Interviewer: An arginine on a helix stands out in this site, with both antibody chains reaching for it. The target is an HMA domain-containing protein from Pseudomonadota.

Its sequence is: MQVFNVEGMSCGHCVRAITQAVQAKDPAASVRVDLAAKEVGVESALTPDQVIALISEEGYGVKLA

The starting antibody Fv is: VH: QVQLVQSGAEVKKPGASVKVSCKAFGYTFTDHPIHWVRQAPGQGLEWVGWIATDAGNTKYAQKFQGRVTMTRDTSISTAYMELSRLRSDDTAVYYCARNDSEGDSDWMGVWGQGTMVTVSS VL: DIQMTQSPSSVSASVGDRVTIACRASQDVGTYLNWYQQRPGKAPQLLIYAASTLHSGVPSRFSGSGSGTDFTLTINSLQPEDFATYYCQQTNKLPFTFGGGTKLEIK

Computed backbone of the complex, before any changes:
Amino acid sequence: MQVFNVEGMSCGHCVRAITQAVQAKDPAASVRVDLAAKEVGVESALTPDQVIALISEEGYGVKLA
Amino acid sequence: QVQLVQSGAEVKKPGASVKVSCKAFGYTFTDHPIHWVRQAPGQGLEWVGWIATDAGNTKYAQKFQGRVTMTRDTSISTAYMELSRLRSDDTAVYYCARNDSEGDSDWMGVWGQGTMVTVSS
Amino acid sequence: DIQMTQSPSSVSASVGDRVTIACRASQDVGTYLNWYQQRPGKAPQLLIYAASTLHSGVPSRFSGSGSGTDFTLTINSLQPEDFATYYCQQTNKLPFTFGGGTKLEIK
């Protein structure tokens, strides 16, 4: 599982937007969002850079943890 | 005890700008996005946009894109909405509201008292 | 943007009546639909979130139903304090758009 620190992620909608963005590119991906920790965990065939790009395109600040 | 307190009423001429403030009390300001919603006299509610108060990222309704700027100052737990190039149909009460969440659901759980902005020549 | 259409725009009713208010989304919003009550001169207050979940402290005479594109707010046994304007709001996708409102007036 790759873990990312995500800023601006403080809402229920944020969970859905990030999950959907990743799963649109890799439908088999597992996405875990922890709003309190500001973390997203991803198990996917996508690279960390690809995941960063997808989350960034949704409008969030993101870095590999 | 959780409360949002907005700045006072404004009277502006067409073409001017207005900046409304929204000070948060009684909770961790950066844990909750702030929405801005307006209501023209006798009309319904209109979502203007929101700001994630931790990182400052924003989303605006298309109608306001290019004219609205939302900011915040975390050191004083205050959100701001600035609307530029005002016209008479911007006359409205402007509310700030705290985003509350449960699971993947959101609602506006705490509202400010509203700020009347009147645009007239 | 997702458009929210409420009907009727106004309704006249008597204390004790049962009232239904409809809200339609221009595209599927799942159950991500809220209802707010606004009394004259006041900020809106949440009644229902997630289509059917009553907010804490809201009387049980209020209920919400629906999913997808069609939603209903029902008020059973209308009380004098229920005369207000009601708004639906979708929270599926930003921008979180509101319906046009339904004004509930005393008959």

Numbering runs sequentially along each chain. How do the two meet?

Designer: Every structure and outcome here is a computational prediction, with no measurement behind it. The arginine, target R16, lies against light Y32 and heavy D104, and hydrogen-bonds to the backbones of heavy D104, light T91 and light N92. Heavy D106 binds the backbone of target G12 and H13, while heavy CDR-H2 covers the stretch from target E7 to C11. Each trial starts from the best design so far, the template.

Interviewer: Would you keep heavy M108F or drop it?

Designer: Either way, predicted binding doesn't shift. Neither methionine nor phenylalanine makes lasting contact with the target from this CDR-H3 position. The template keeps methionine, since only improvements are carried forward.

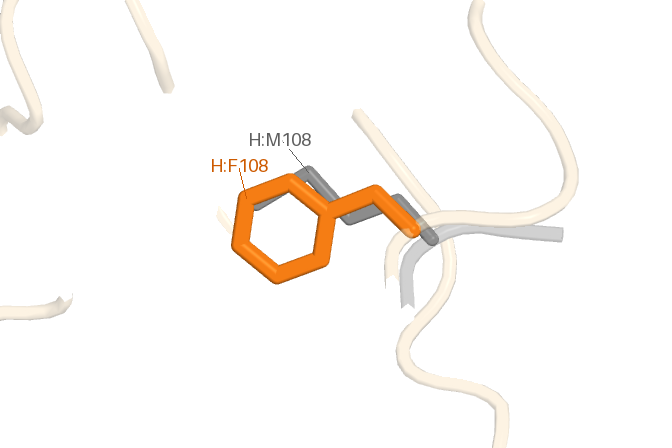
Heavy M108F has no target residue near enough to draw; close-ups show the old side chain in gray, the new in orange and target residues in blue. Dashes in these pictures mark polar contacts in a single prediction; only those that persist from model to model count as bonds in the text.

Interviewer: Does heavy W50L gain or lose affinity?

Designer: Neither; modelled affinity is unchanged. The CDR-H2 tryptophan rests on target C11, and leucine gives up that contact. Heavy D54 also loses its hydrogen bond to the target G8 backbone, while heavy K59 gains one to the target E58 backbone, which may compensate. Tryptophan stays.

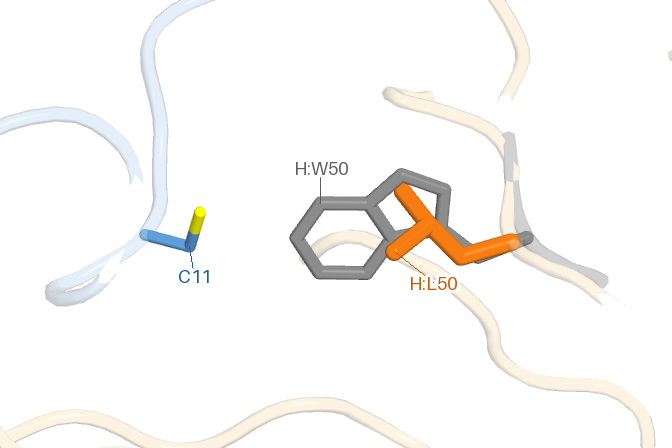
Heavy W50L is shown with target C11.

Interviewer: What is the expected effect of heavy D54E with heavy N57K?

Designer: They are expected to have essentially no effect. In CDR-H2, glutamate keeps the hydrogen bond to the target G8 backbone but loses the salt bridge to target K38. Lysine binds the backbone of target E58, where asparagine binds that of G59, and heavy A52 slips off target G8. The loop seems to tolerate different polar arrangements. Neither edit is adopted.

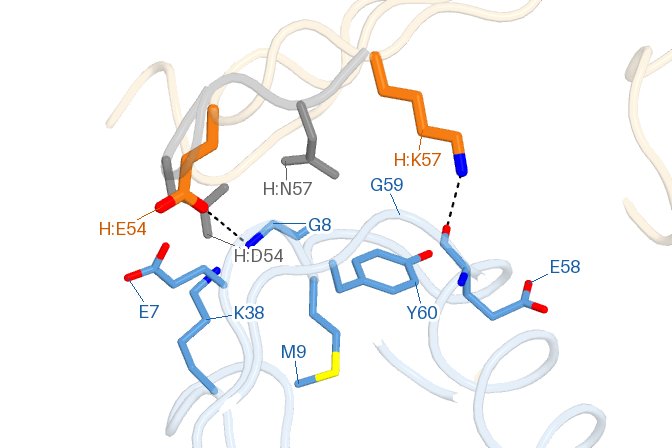
Heavy D54E and N57K are shown with target E7, G8, M9, K38, E58, G59 and Y60.

Interviewer: Does heavy T30Q bind more poorly than the template, or more strongly?

Designer: Predicted binding is comparable. The CDR-H1 threonine only grazes target K38, and glutamine finds no lasting partner, so there is apparently little at stake. Threonine stays.

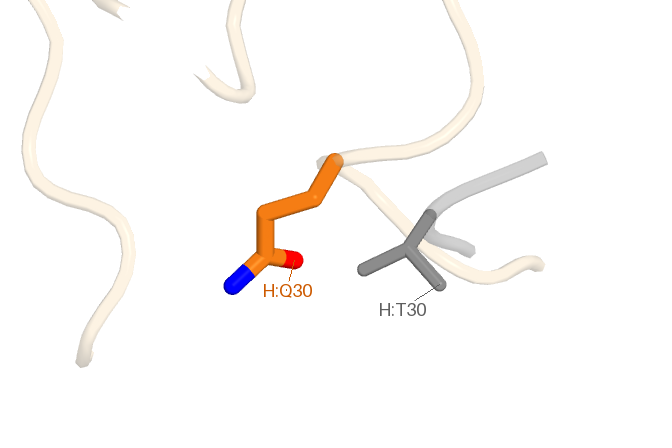
Heavy T30Q is shown with no target residue in drawing range.

Interviewer: Would heavy N57D with heavy S101G be a step backward or forward?

Designer: Backward; predicted binding worsens, and both are dropped. In the template, heavy N57 hydrogen-bonds to the backbone of target G59, and heavy S101, in CDR-H3, to that of target G12. The variant has no reliable modelled placement, so its contacts are unknown. Aspartate might be repelled by target E58, and glycine might loosen the loop, but this trial cannot separate them.

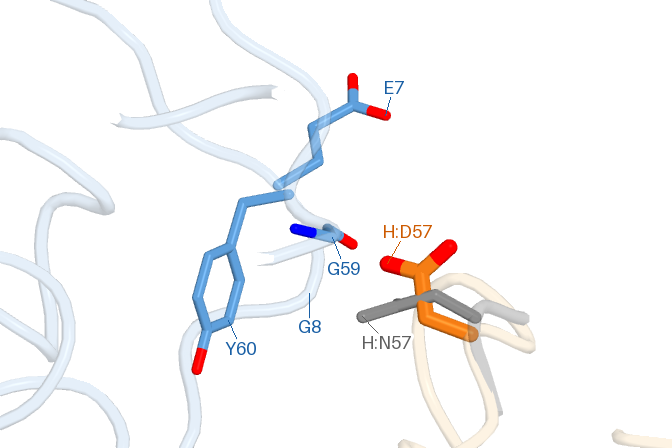
Heavy N57D is shown with target E7, G8, G59 and Y60.

Interviewer: Would you keep or drop heavy S101G alone?

Designer: Either way, computed binding holds level, so serine stays. The hydrogen bond to target G12 disappears, and heavy D54 sits near the like-charged target E7, without evident cost. That suggests the previous loss comes from heavy N57D, alone or in combination with the glycine.

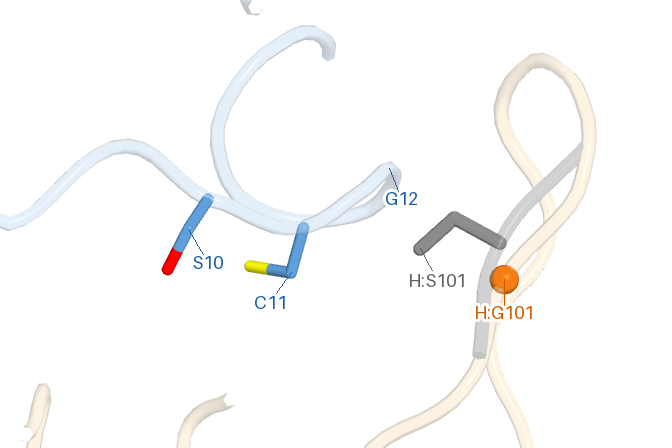
Heavy S101G is shown with target S10, C11 and G12.

Interviewer: Tell me whether light K93E gains or loses affinity.

Designer: Neither, by the prediction. Lysine and glutamate both just brush target H13 from CDR-L3. Reversing the charge makes so little difference that this side chain probably has no important electrostatic partner. The template is unchanged.

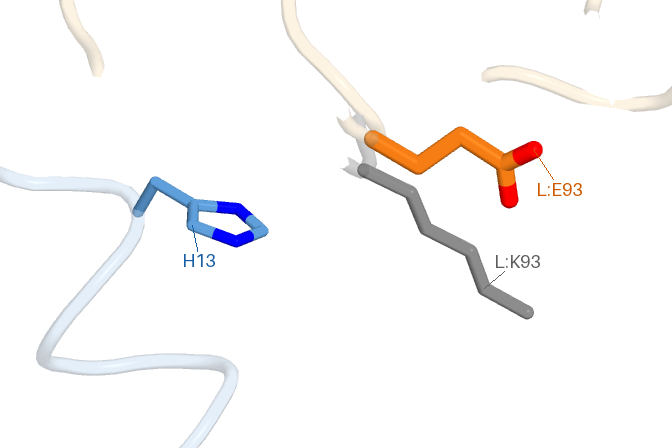
Light K93E is shown with target H13.

Interviewer: Briefly, what should heavy S105Y do to binding?

Designer: It is expected to leave binding about the same. The CDR-H3 serine skims target G12 and R16, and tyrosine skims only G12. Neighbouring heavy D104 gains a salt bridge to target R16 without a net benefit, perhaps because pairing charges costs them some hydration. The edit is set aside.

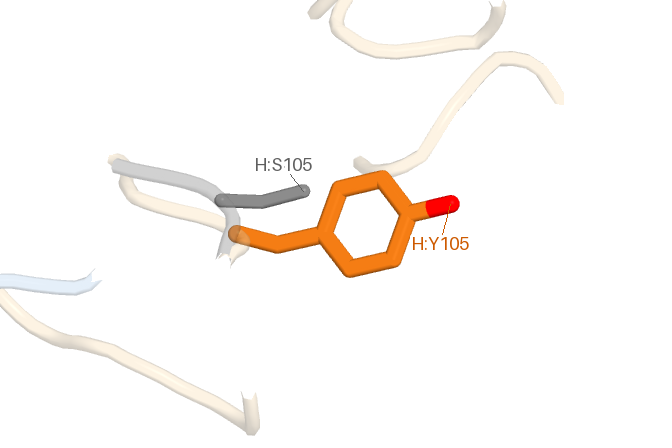
Heavy S105Y is shown with no target residue close enough to draw.

Interviewer: How does heavy D106M with light N92Y compare with the template?

Designer: It is predicted to bind far more poorly, and both edits are dropped. Heavy D106, in CDR-H3, sits against target C11 and G12 and hydrogen-bonds to the backbone of G12 and H13. Aspartate suits the exposed amide groups at the start of a helix, a role methionine is ill equipped for. Light N92, in CDR-L3, holds target R16 through its backbone, and tyrosine might crowd that spot. The variant cannot be placed with confidence, so either explanation is an inference.

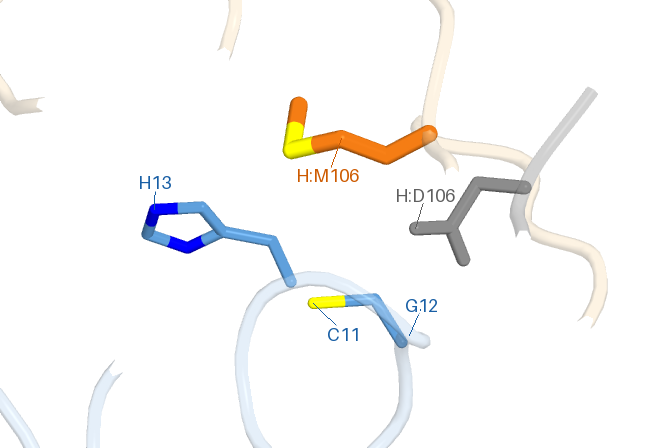
Heavy D106M is shown with target C11, G12 and H13.

Interviewer: Would heavy A52H with heavy S105V be a step backward or forward?

Designer: A predicted step forward, and the pair enters the template. The CDR-H2 alanine touches only target G8. Histidine lies against target G8 and C11 and hydrogen-bonds to the G8 backbone and to S10. Heavy N57 also gains a bond to the target G8 backbone. Valine, like the serine it replaces, hardly reaches the target. The contacts suggest that histidine helps by filling space beside the target loop, but neither edit is tested alone.

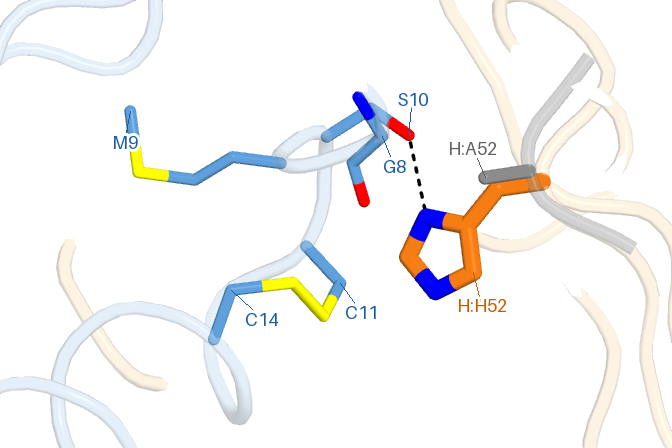
Heavy A52H is shown with target G8, M9, S10, C11 and C14.

Interviewer: Would you keep heavy S101Y or drop it?

Designer: Keep it; predicted binding improves. In the current template, this serine only grazes target S10, C11 and G12. Tyrosine settles against target S10 and C11 and extends to L35, so its greater reach may help. It joins the template.

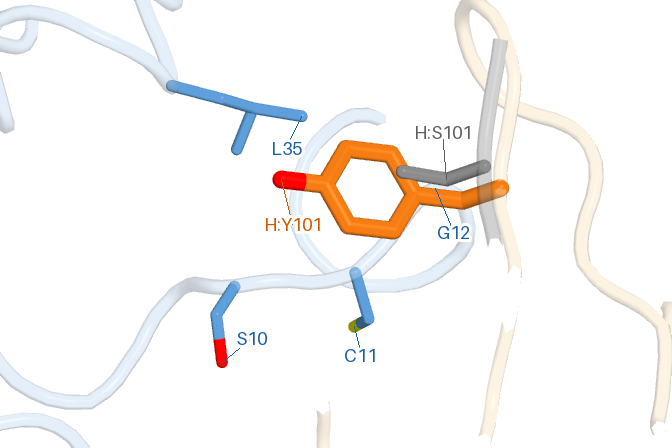
Heavy S101Y is shown with target S10, C11, G12 and L35.

Interviewer: Does heavy Y101N gain or lose affinity?

Designer: Neither; computed affinity is about the same. Asparagine makes only glancing contact with target S10, C11, G12 and L35, so the ring's close fit cannot be the whole explanation for tyrosine's gain. Both residues reach target L35, unlike serine, but the contacts don't fully explain the tie. Tyrosine stays.

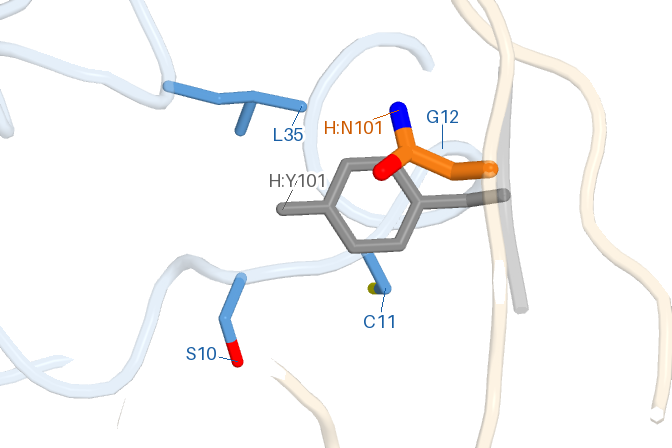
Heavy Y101N is shown with target S10, C11, G12 and L35.

Interviewer: What is the expected effect of light N92S?

Designer: No appreciable effect is expected. In this template, asparagine binds target R16 through both its backbone and its side chain. Serine retains only the backbone bond, which appears to be enough. The template keeps asparagine.

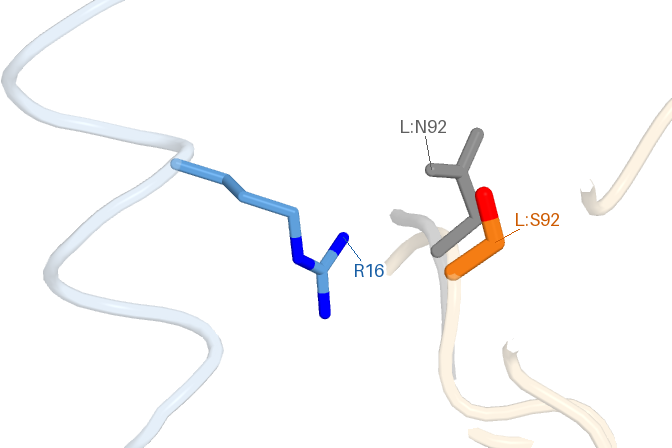
Light N92S is shown with target R16.

Interviewer: Does heavy H52Y bind more poorly than the template, or more strongly?

Designer: More poorly, the prediction says, so histidine stays. Tyrosine still lies on target G8, but trades target C11 for C14 and Y60. Histidine's hydrogen bonds to target G8 and S10 vanish, as does the one from heavy N57 to target G8. The larger ring may fit only by disturbing its surroundings.

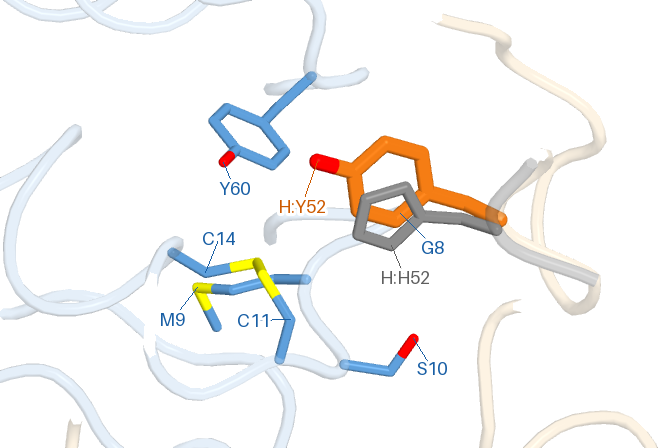
Heavy H52Y is shown with target G8, M9, S10, C11, C14 and Y60.

Interviewer: Would heavy H52M with heavy V105L be a step backward or forward?

Designer: More like standing still, in predicted binding. Methionine rests on target G8 without histidine's hydrogen bonds, and leucine grazes target G12 just as valine does. Unless leucine compensates, those bonds are dispensable, and a flexible chain may simply fit where tyrosine's ring does not. Neither edit is adopted.

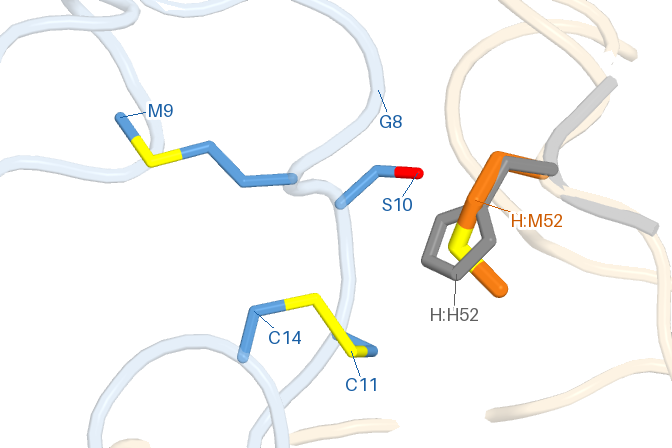
Heavy H52M is shown with target G8, M9, S10, C11 and C14.

Interviewer: Would you keep heavy P33A or drop it?

Designer: Keep it; modelled binding improves. The CDR-H1 proline presses on target S10, whereas alanine scarcely meets it, so the contacts don't explain the gain. Removing proline's ring might relax the backbone or give neighbouring side chains room. Alanine enters the template.

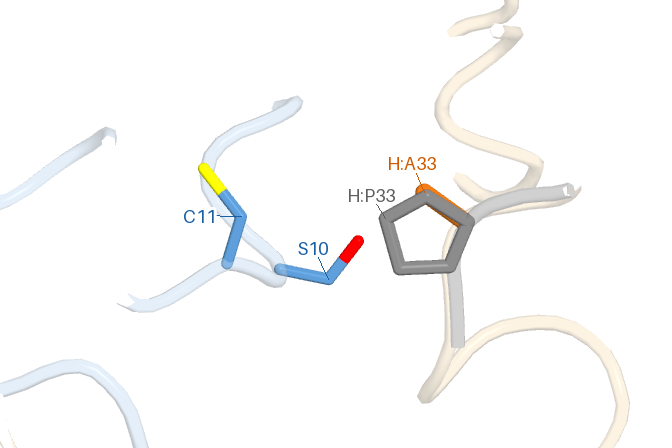
Heavy P33A is shown with target S10 and C11.

Interviewer: Which design is best overall?

Designer: The one carrying heavy P33A, A52H, S101Y and S105V, with the light chain unchanged. It is predicted to bind far better than the start, and its interface is modelled with confidence.

Its sequence is: VH: QVQLVQSGAEVKKPGASVKVSCKAFGYTFTDHAIHWVRQAPGQGLEWVGWIHTDAGNTKYAQKFQGRVTMTRDTSISTAYMELSRLRSDDTAVYYCARNDYEGDVDWMGVWGQGTMVTVSS VL: DIQMTQSPSSVSASVGDRVTIACRASQDVGTYLNWYQQRPGKAPQLLIYAASTLHSGVPSRFSGSGSGTDFTLTINSLQPEDFATYYCQQTNKLPFTFGGGTKLEIK

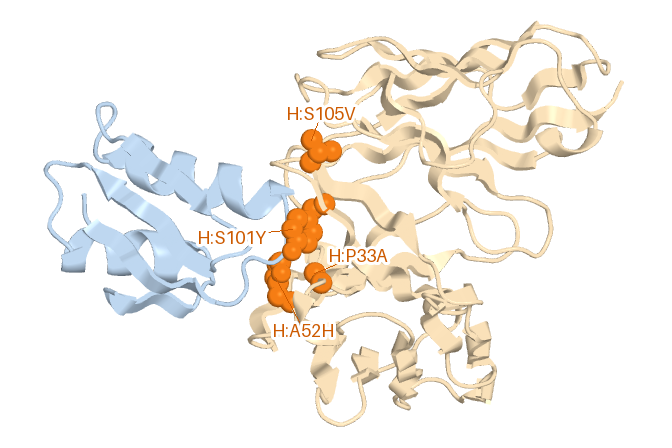
The final complex shows the target in pale blue and the binder in pale orange, with side chains that differ from the start as orange spheres.

Interviewer: What does this target want from a binder?

Designer: The predictions favor a close, uncrowded fit around the target loop from G8 to C11. That means a small alanine at heavy 33, histidine or perhaps methionine at heavy 52, and tyrosine or asparagine at heavy 101. Valine or leucine at heavy 105 accompanies the better designs, though its own contribution is unresolved.

At the helix, the favored design keeps heavy D106 against the backbone of target G12 and H13. Light Y32, heavy D104 and the backbones of light T91 and N92 surround target R16, while hydrophobic light L94 and F96 lie against target H13. Most of those positions are never varied, so their importance is inferred from contacts. In CDR-H2, polar heavy D54 and N57 bind the target backbone, with some tolerance for substitution.

The predictions argue against tyrosine at heavy 52, probably against aspartate at heavy 57, and most strongly against combining heavy D106M with light N92Y.